Fitting a helical minibinder to a STAS domain protein

A tyrosine stands at one end of the binding site on this STAS domain-containing protein from Betaproteobacteria, offering both an aromatic ring for packing and a hydroxyl for hydrogen bonding. Its partner here is a 65-residue minibinder. All structures and verdicts below come from computation, and no affinity has been measured.

Target sequence: MINFNKSQWNLSGDLTIEKIPTIIELIKKQKTDKKTIIDFSKVTSIDTSTLSLIFELQREAKKNQSHFTFKNLPKNLNSLAKLYGVEDLISSLH

Starting binder: SKEERREIRQAIKDQKKNAKGFRKMLRKAKKSGKPSMALRIEIAERAVEISLELIAALRAKLAAA

The predicted pose of the binder on its target:
């Protein structure tokens, strides 16, 4: 799930394949500030499809000339990014 | 390393499963026929594309290992 609080978007619960398209749809309908923090502190589950969300966040940032900063990233998401060779997606979007 | 190659193979298998799941969601969204599903169709199409691109990248990494 995602909660939009101005420049801080709070992800929570499961970020698995069943939820990913819904979360992306909500993000695409949301107005973005130039700088937004994406907070993962309340995320309880991720899988390899969670990378699709990260790719879409990067695409939205480029499209809108905005910036996302990731906070409290789950350790297993970092490990997946390293395995897939896409660490740059999660270290900084700009 | 043998362990790294095993992890890459599992990652390919995982992304094949993800592509199937997103394709199923894509078919469901298209079958509804509602104009309100246009954004969901676009999202599912992109998710399939991302999964396929990741498979290609992982196969290249596996071949180089």
């Amino acid at each position: 799930m995602i909660n939009f609080n101005k420049s801080q978007w709070n992800l929570s619960g499961d970020l698995t394949i069943e939820k990913i398209p819904t979360i992306i749809e909500l993000i695409k309908k949301q107005k973005t500030d130039k700088k937004t923090i994406i907070d993962f502190s309340k995320v309880t589950s991720i899988d390899t499809s969670t990378l699709s969300l990260i790719f879409e966040l990067q695409r939205e940032a480029k499209k809108n000339q905005s910036h996302f900063t990731f906070k409290n990233l789950p350790k297993n998401l970092n490990s997946l990014a390293k395995l897939y060779g896409v660490e740059d997606l999660i270290s900084s979007l700009h | 390393s043998k362990e790294e190659r095993r992890e890459i193979r599992q990652a390919i298998k995982d992304q094949k499963k993800n592509a199937k799941g997103f394709r199923k969601m894509l078919r469901k969204a298209k079958k509804s026929g509602k104009p309100s599903m246009a954004l969901r169709i676009e999202i599912a199409e992109r998710a399939v594309e991302i999964s396929l691109e990741l498979i290609a990248a992982l196969r290249a990494k596996l071949a180089a290992a």

The tyrosine, Y84, adjoins L83 on a largely helical target surface that extends past F55, S52 and T48 to I17, P21, E25 and K28. The binder lays two helices across it, the first contributing residues 7 to 25 and the second residues 39 to 61. Each mutant is built on the current lead, initially the starting binder, and replaces it only if predicted to be better.

The first swap is L54V, in the binder's second helix, where leucine rests against the target's F55 and Y84. For this variant, binding probably deteriorates sharply. No reliable pose emerges, so the new contacts are unknown. Valine branches at its beta carbon, next to the backbone, and may suit this helical position poorly.

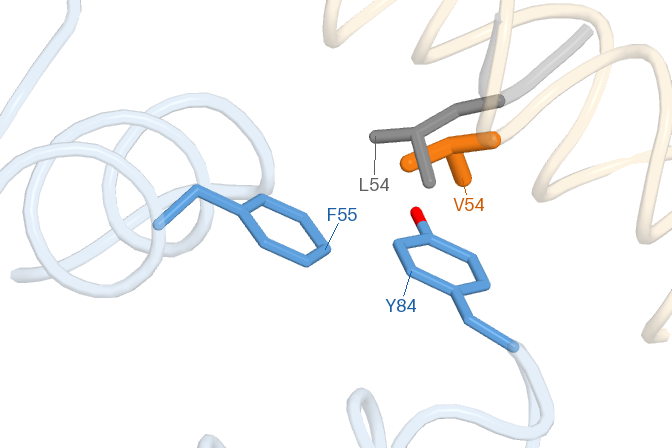
L54V beside target F55 and Y84, with the old side chain gray, the new one orange and target residues blue. Each close-up shows one of several predicted models, with close polar atoms joined by dashes; the text counts only contacts that most of the models share.

I43V+K61R alters both ends of the second helix. I43 lies against target P21, I24, E25 and K28, while K61 hydrogen-bonds to the backbone of target L83. The prediction is a gain in affinity, and this mutant becomes the current lead. V43 keeps all but the E25 contact in this model. R61 retains the hydrogen bond and adds packing on target Y84 and G85, plausibly through its broad guanidinium group, although neither swap is tested alone.

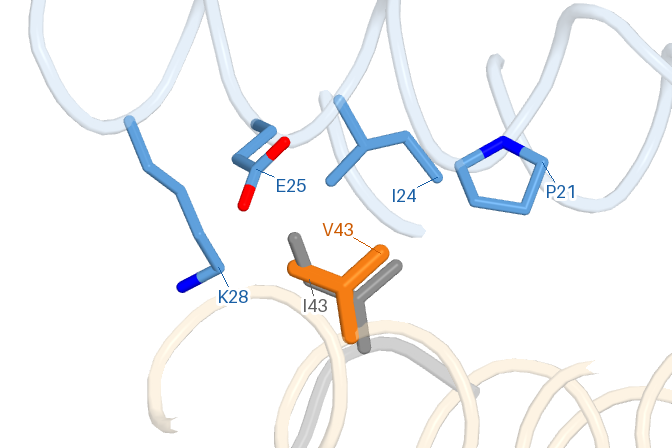
I43V with target P21, I24, E25 and K28.

I50Q+R61L replaces that arginine along with the second-helix isoleucine that sits on target S52 and F55. As a result, much predicted affinity is lost. Q50 touches only F55, and L61 merely grazes L83. Leucine's side chain cannot donate a hydrogen bond, and glutamine brings a polar amide to an aromatic surface, so either could be responsible.

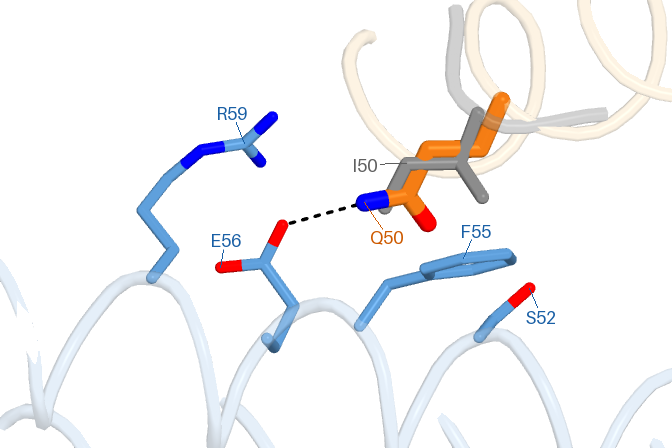
I50Q with target S52, F55, E56 and R59.

In the first helix, E7Q+K13R changes a glutamate that leans on target L83 and a lysine with no lasting target contact. With these swaps, the binder is expected to bind about as tightly, so the current lead stays. Q7 still meets L83, and R13 remains unengaged. The contact at position 7 apparently needs no charge.

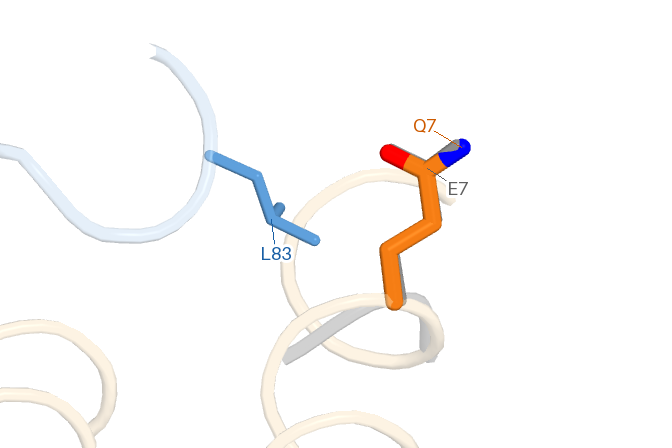
E7Q beside target L83.

L54V now returns on the I43V+K61R background, again replacing the leucine against target F55 and Y84. Binding probably weakens greatly. This time there is a pose, in which valine touches both rings, but binder I50 loses target S52 and binder R61 loses Y84. Valine's shape may unsettle the seating of its helix.

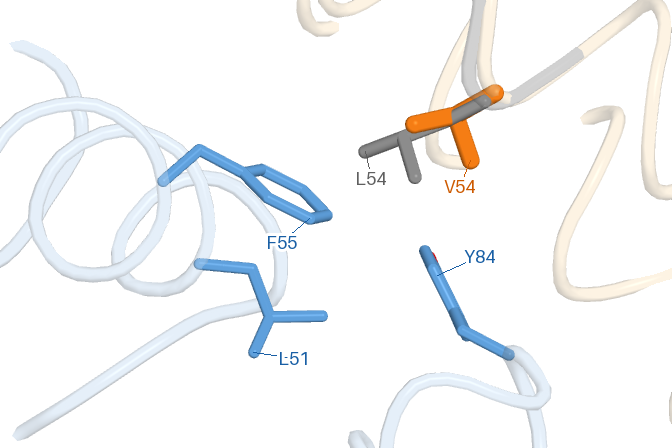
L54V among target L51, F55 and Y84.

A11P+R46E changes both helices. A11 packs against target Y84 and hydrogen-bonds to it through the backbone, while R46 lies against the like-charged target R59. A large loss of affinity is predicted. The binder shifts: E46 finds target S52 and F55, hydrogen-bonding to the serine, while P11 disengages and binder E7, D14 and Q15 lose contacts with target L83 and T48. Proline probably distorts the first helix, obscuring any benefit of the charge reversal.

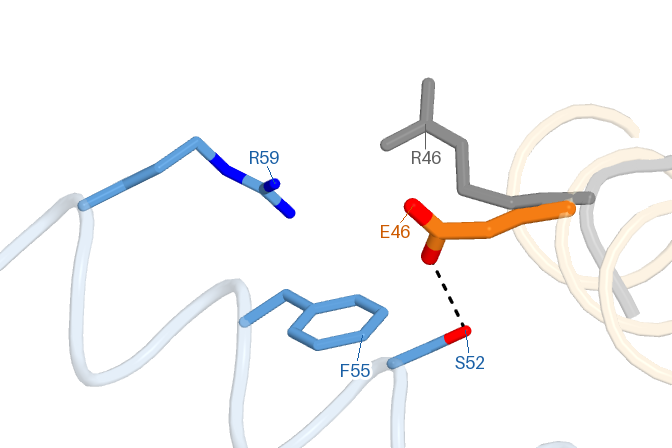
R46E with target S52, F55 and R59, the old binder superimposed on the new pose.

Q15E+M25K brings two charges into the first helix. Q15 hydrogen-bonds to target Y84 and the backbone of T48, and M25 covers target I17 and P21. The pair costs a great deal of predicted affinity. In a shifted pose, K25 forms a salt bridge with target E18 and E15 bonds to T48, but binder positions 11 and 15 both leave Y84. Unlike glutamine, a charged glutamate side chain cannot donate a hydrogen bond, which may contribute.

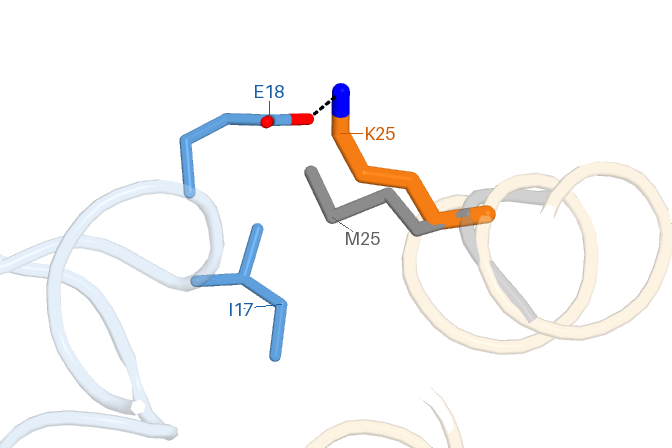
M25K with target I17 and E18, the old binder superimposed on the new pose.

R46K+L58N alters the second helix at the arginine beside target R59 and the leucine resting on target Y84. This mutant is expected to bind far less tightly. Its pose is too uncertain to interpret. Since lysine preserves the charge, losing a nonpolar neighbor of the tyrosine is a reasonable suspect, though an unproven one.

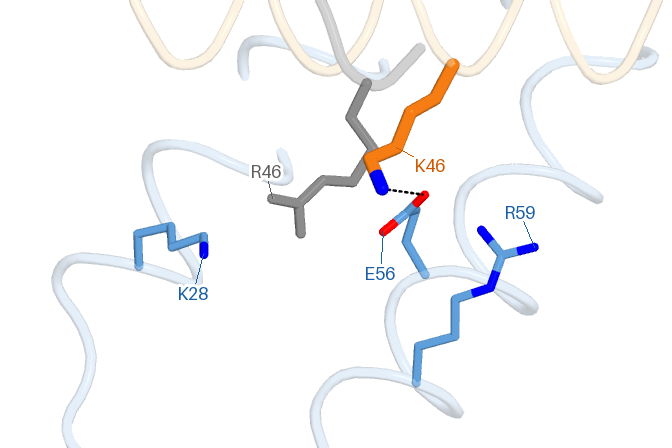
R46K with target K28, E56 and R59.

A47L enlarges an alanine in the middle of the second helix that only brushes target S52. For this variant, binding probably improves, and it becomes the current lead. Leucine reaches target I20, P21 and I24, although binder F22 gives up target I20 and S49. The likely explanation is that leucine covers a hydrophobic patch beyond alanine's reach.

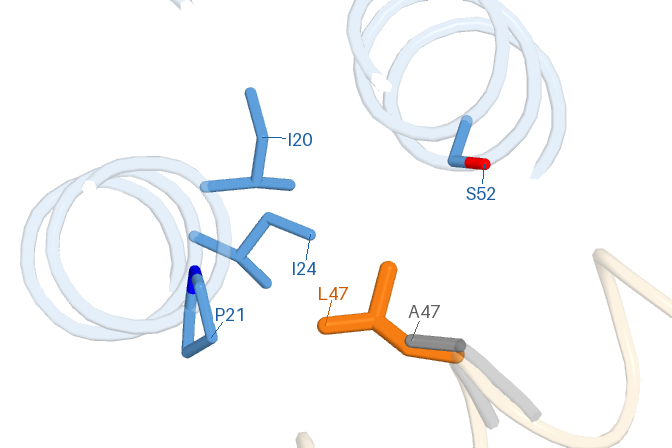
A47L with target I20, P21, I24 and S52.

E4L+A44L places a leucine in each helix, at positions that make no persistent contact with the target. Predicted affinity rises, and both swaps enter the current lead. L44 settles against target P21, whereas L4 only skims target L83. Extra nonpolar coverage of the proline ring seems the likelier cause, but the two effects are not separated.

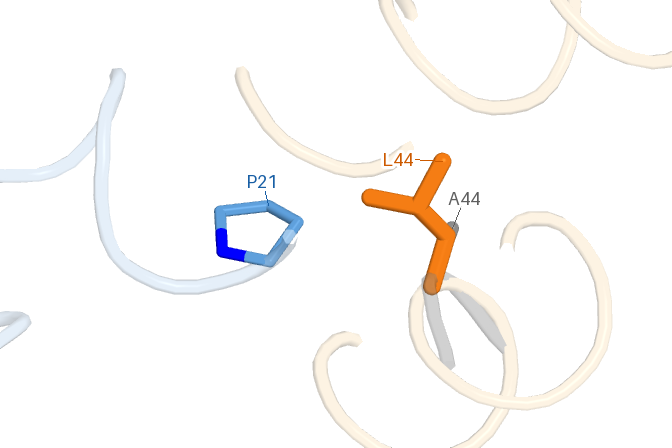
A44L beside target P21.

F22M+V43M puts methionine in both helices. F22 spans target I17 and P21, and V43 meets target P21, I24, E25 and K28. As a result of these swaps, predicted affinity falls. M22 touches target I17 and S49, M43 touches I24 and E56, and binder Q15 moves from target Y84 toward S52. Both methionines miss P21, suggesting that flexible chains fit it less well than the originals.

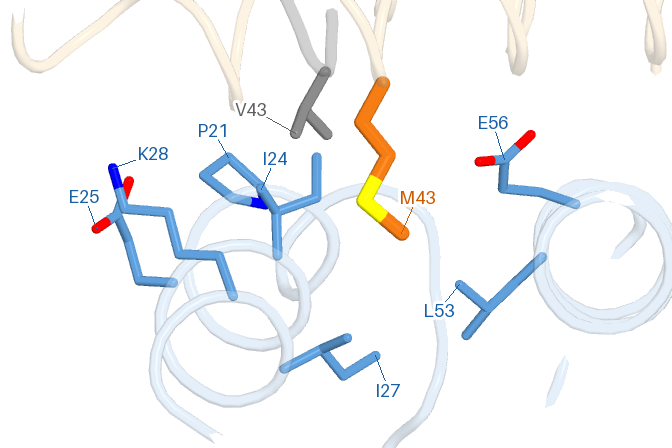
V43M with target residues including P21, I24, E25, K28 and E56.

F22E changes only the phenylalanine on target I17 and P21. With this swap, the binder is expected to bind less tightly. Glutamate keeps I17 but loses P21, and binder M25 reaching the proline does not compensate. Aromatic rings pack well against proline, which may be what this position supplies.

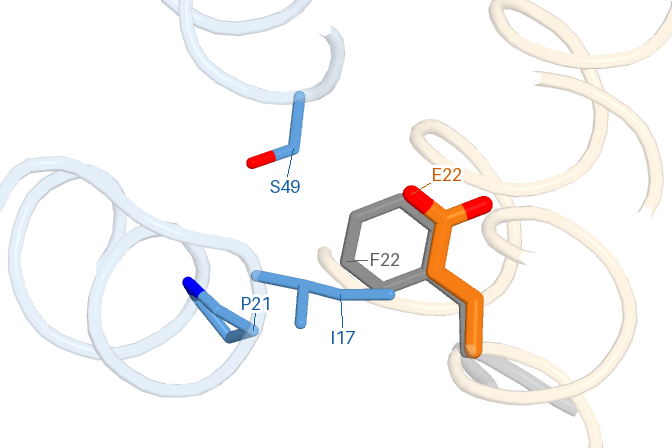
F22E with target I17, P21 and S49.

E42A removes a second-helix glutamate that forms a salt bridge with target K28. Binding probably persists almost unchanged, and the current lead is retained. Alanine makes no regular contact. An ion pair at the edge of an interface competes with water, so its net contribution may be small.

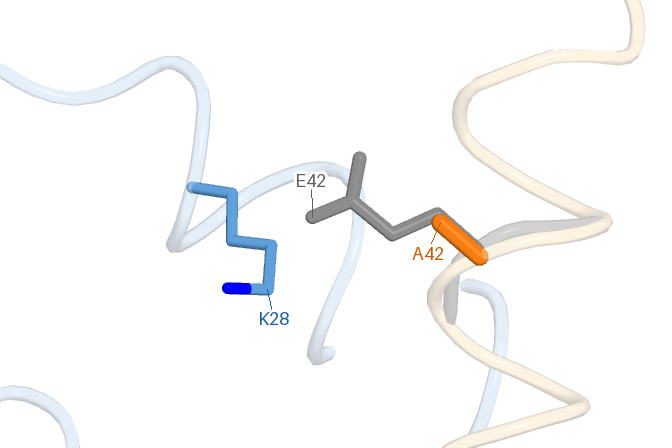
E42A beside target K28.

F22L+L54I replaces the binder's ring on target I17 and P21 and its leucine on target F55 and Y84. The prediction is a steep drop in affinity. L22 holds only I17, I54 still touches both aromatics, and binder N18 loses target S49. Both swaps echo earlier losses: position 22 releases the proline, and isoleucine is beta-branched like valine.

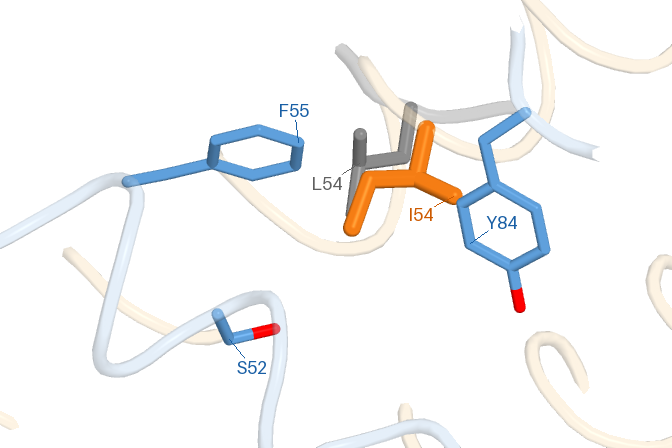
L54I with target S52, F55 and Y84.

L54N puts a polar amide in place of the same leucine against target F55 and Y84. Predicted affinity is neither clearly gained nor lost, and the current lead keeps leucine. Asparagine touches both rings, though binder Q15 loses its bond to the target's T48 backbone. Like leucine, asparagine branches at the gamma carbon, so shape may matter more here than hydrophobicity.

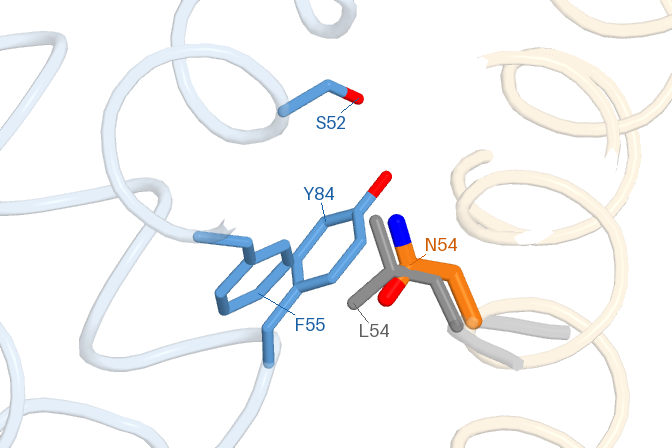
L54N with target S52, F55 and Y84.

I50L+S51H changes neighbors in the second helix. I50 now contacts target S52, F55 and E56, while S51 scarcely reaches S52. This mutant is expected to bind more weakly. L50 loses E56, while H51 packs on target S49 and S52 and hydrogen-bonds to the latter. The contacts do not settle the cause, though histidine may be bulky for this spot.

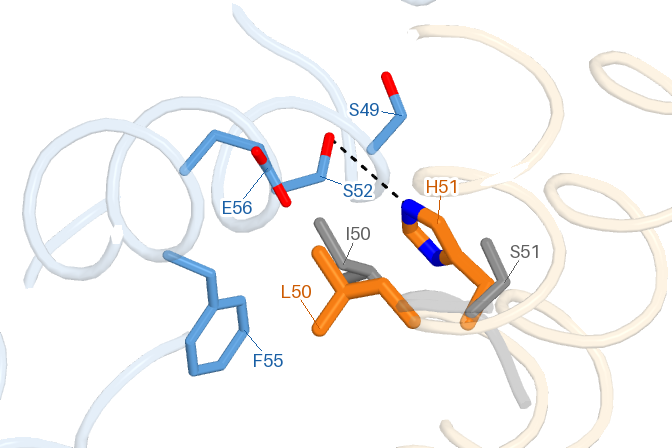
I50L+S51H with target S49, S52, F55 and E56.

L44P+E53G replaces the leucine on target P21 and a glutamate that just grazes target F55. For this variant, binding probably deteriorates. Neither new residue holds a contact, and binder L39 and R40 lose their packing and salt bridge, respectively, with target E25. Proline and glycine both tend to destabilize helices, which may compound the lost leucine contact.

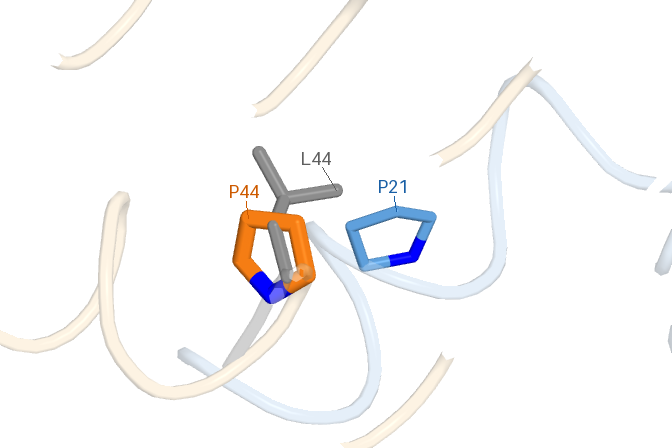
L44P beside target P21.

E53L changes that glutamate near target F55 alone. Predicted affinity stays about level, and the swap is not kept. Leucine finds no stable partner on the target, so added hydrophobicity here apparently has nothing to cover.

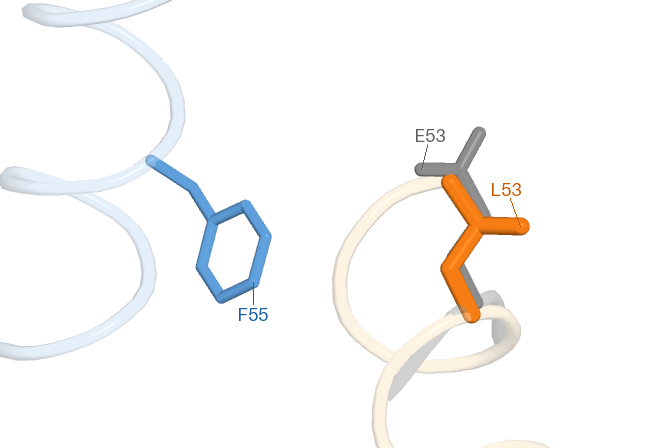
E53L near target F55.

The best design is therefore E4L+I43V+A44L+A47L+K61R, which has a confidently modelled interface and is predicted to bind far better than the starting binder.

Final sequence: SKELRREIRQAIKDQKKNAKGFRKMLRKAKKSGKPSMALRIEVLERLVEISLELIAALRARLAAA

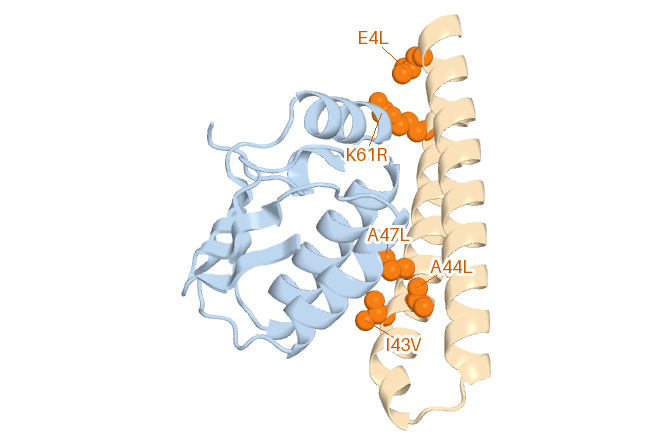
The final complex, with the target pale blue, the binder pale orange and side chains that differ from the start as orange spheres.

The predictions favor a binder that covers two regions of this target. Around target I17, I20, P21 and I24, they favor an aromatic ring at binder position 22 and leucine at 47, with valine at 43 and leucine at 44 supported as members of paired swaps. Around target F55, L83 and Y84, they favor a gamma-branched residue at 54, either leucine or asparagine. Paired swaps also argue, less directly, for keeping alanine at 11, isoleucine at 50, leucine at 58, and the hydrogen-bond donors glutamine at 15 and arginine at 61.

The charges at binder positions 7, 42 and 53 appear dispensable, and an added salt bridge or hydrogen bond does not ensure a predicted gain. The changes to avoid are beta-branching at 54, loss of the ring at 22, and probably proline or glycine within the binding helices.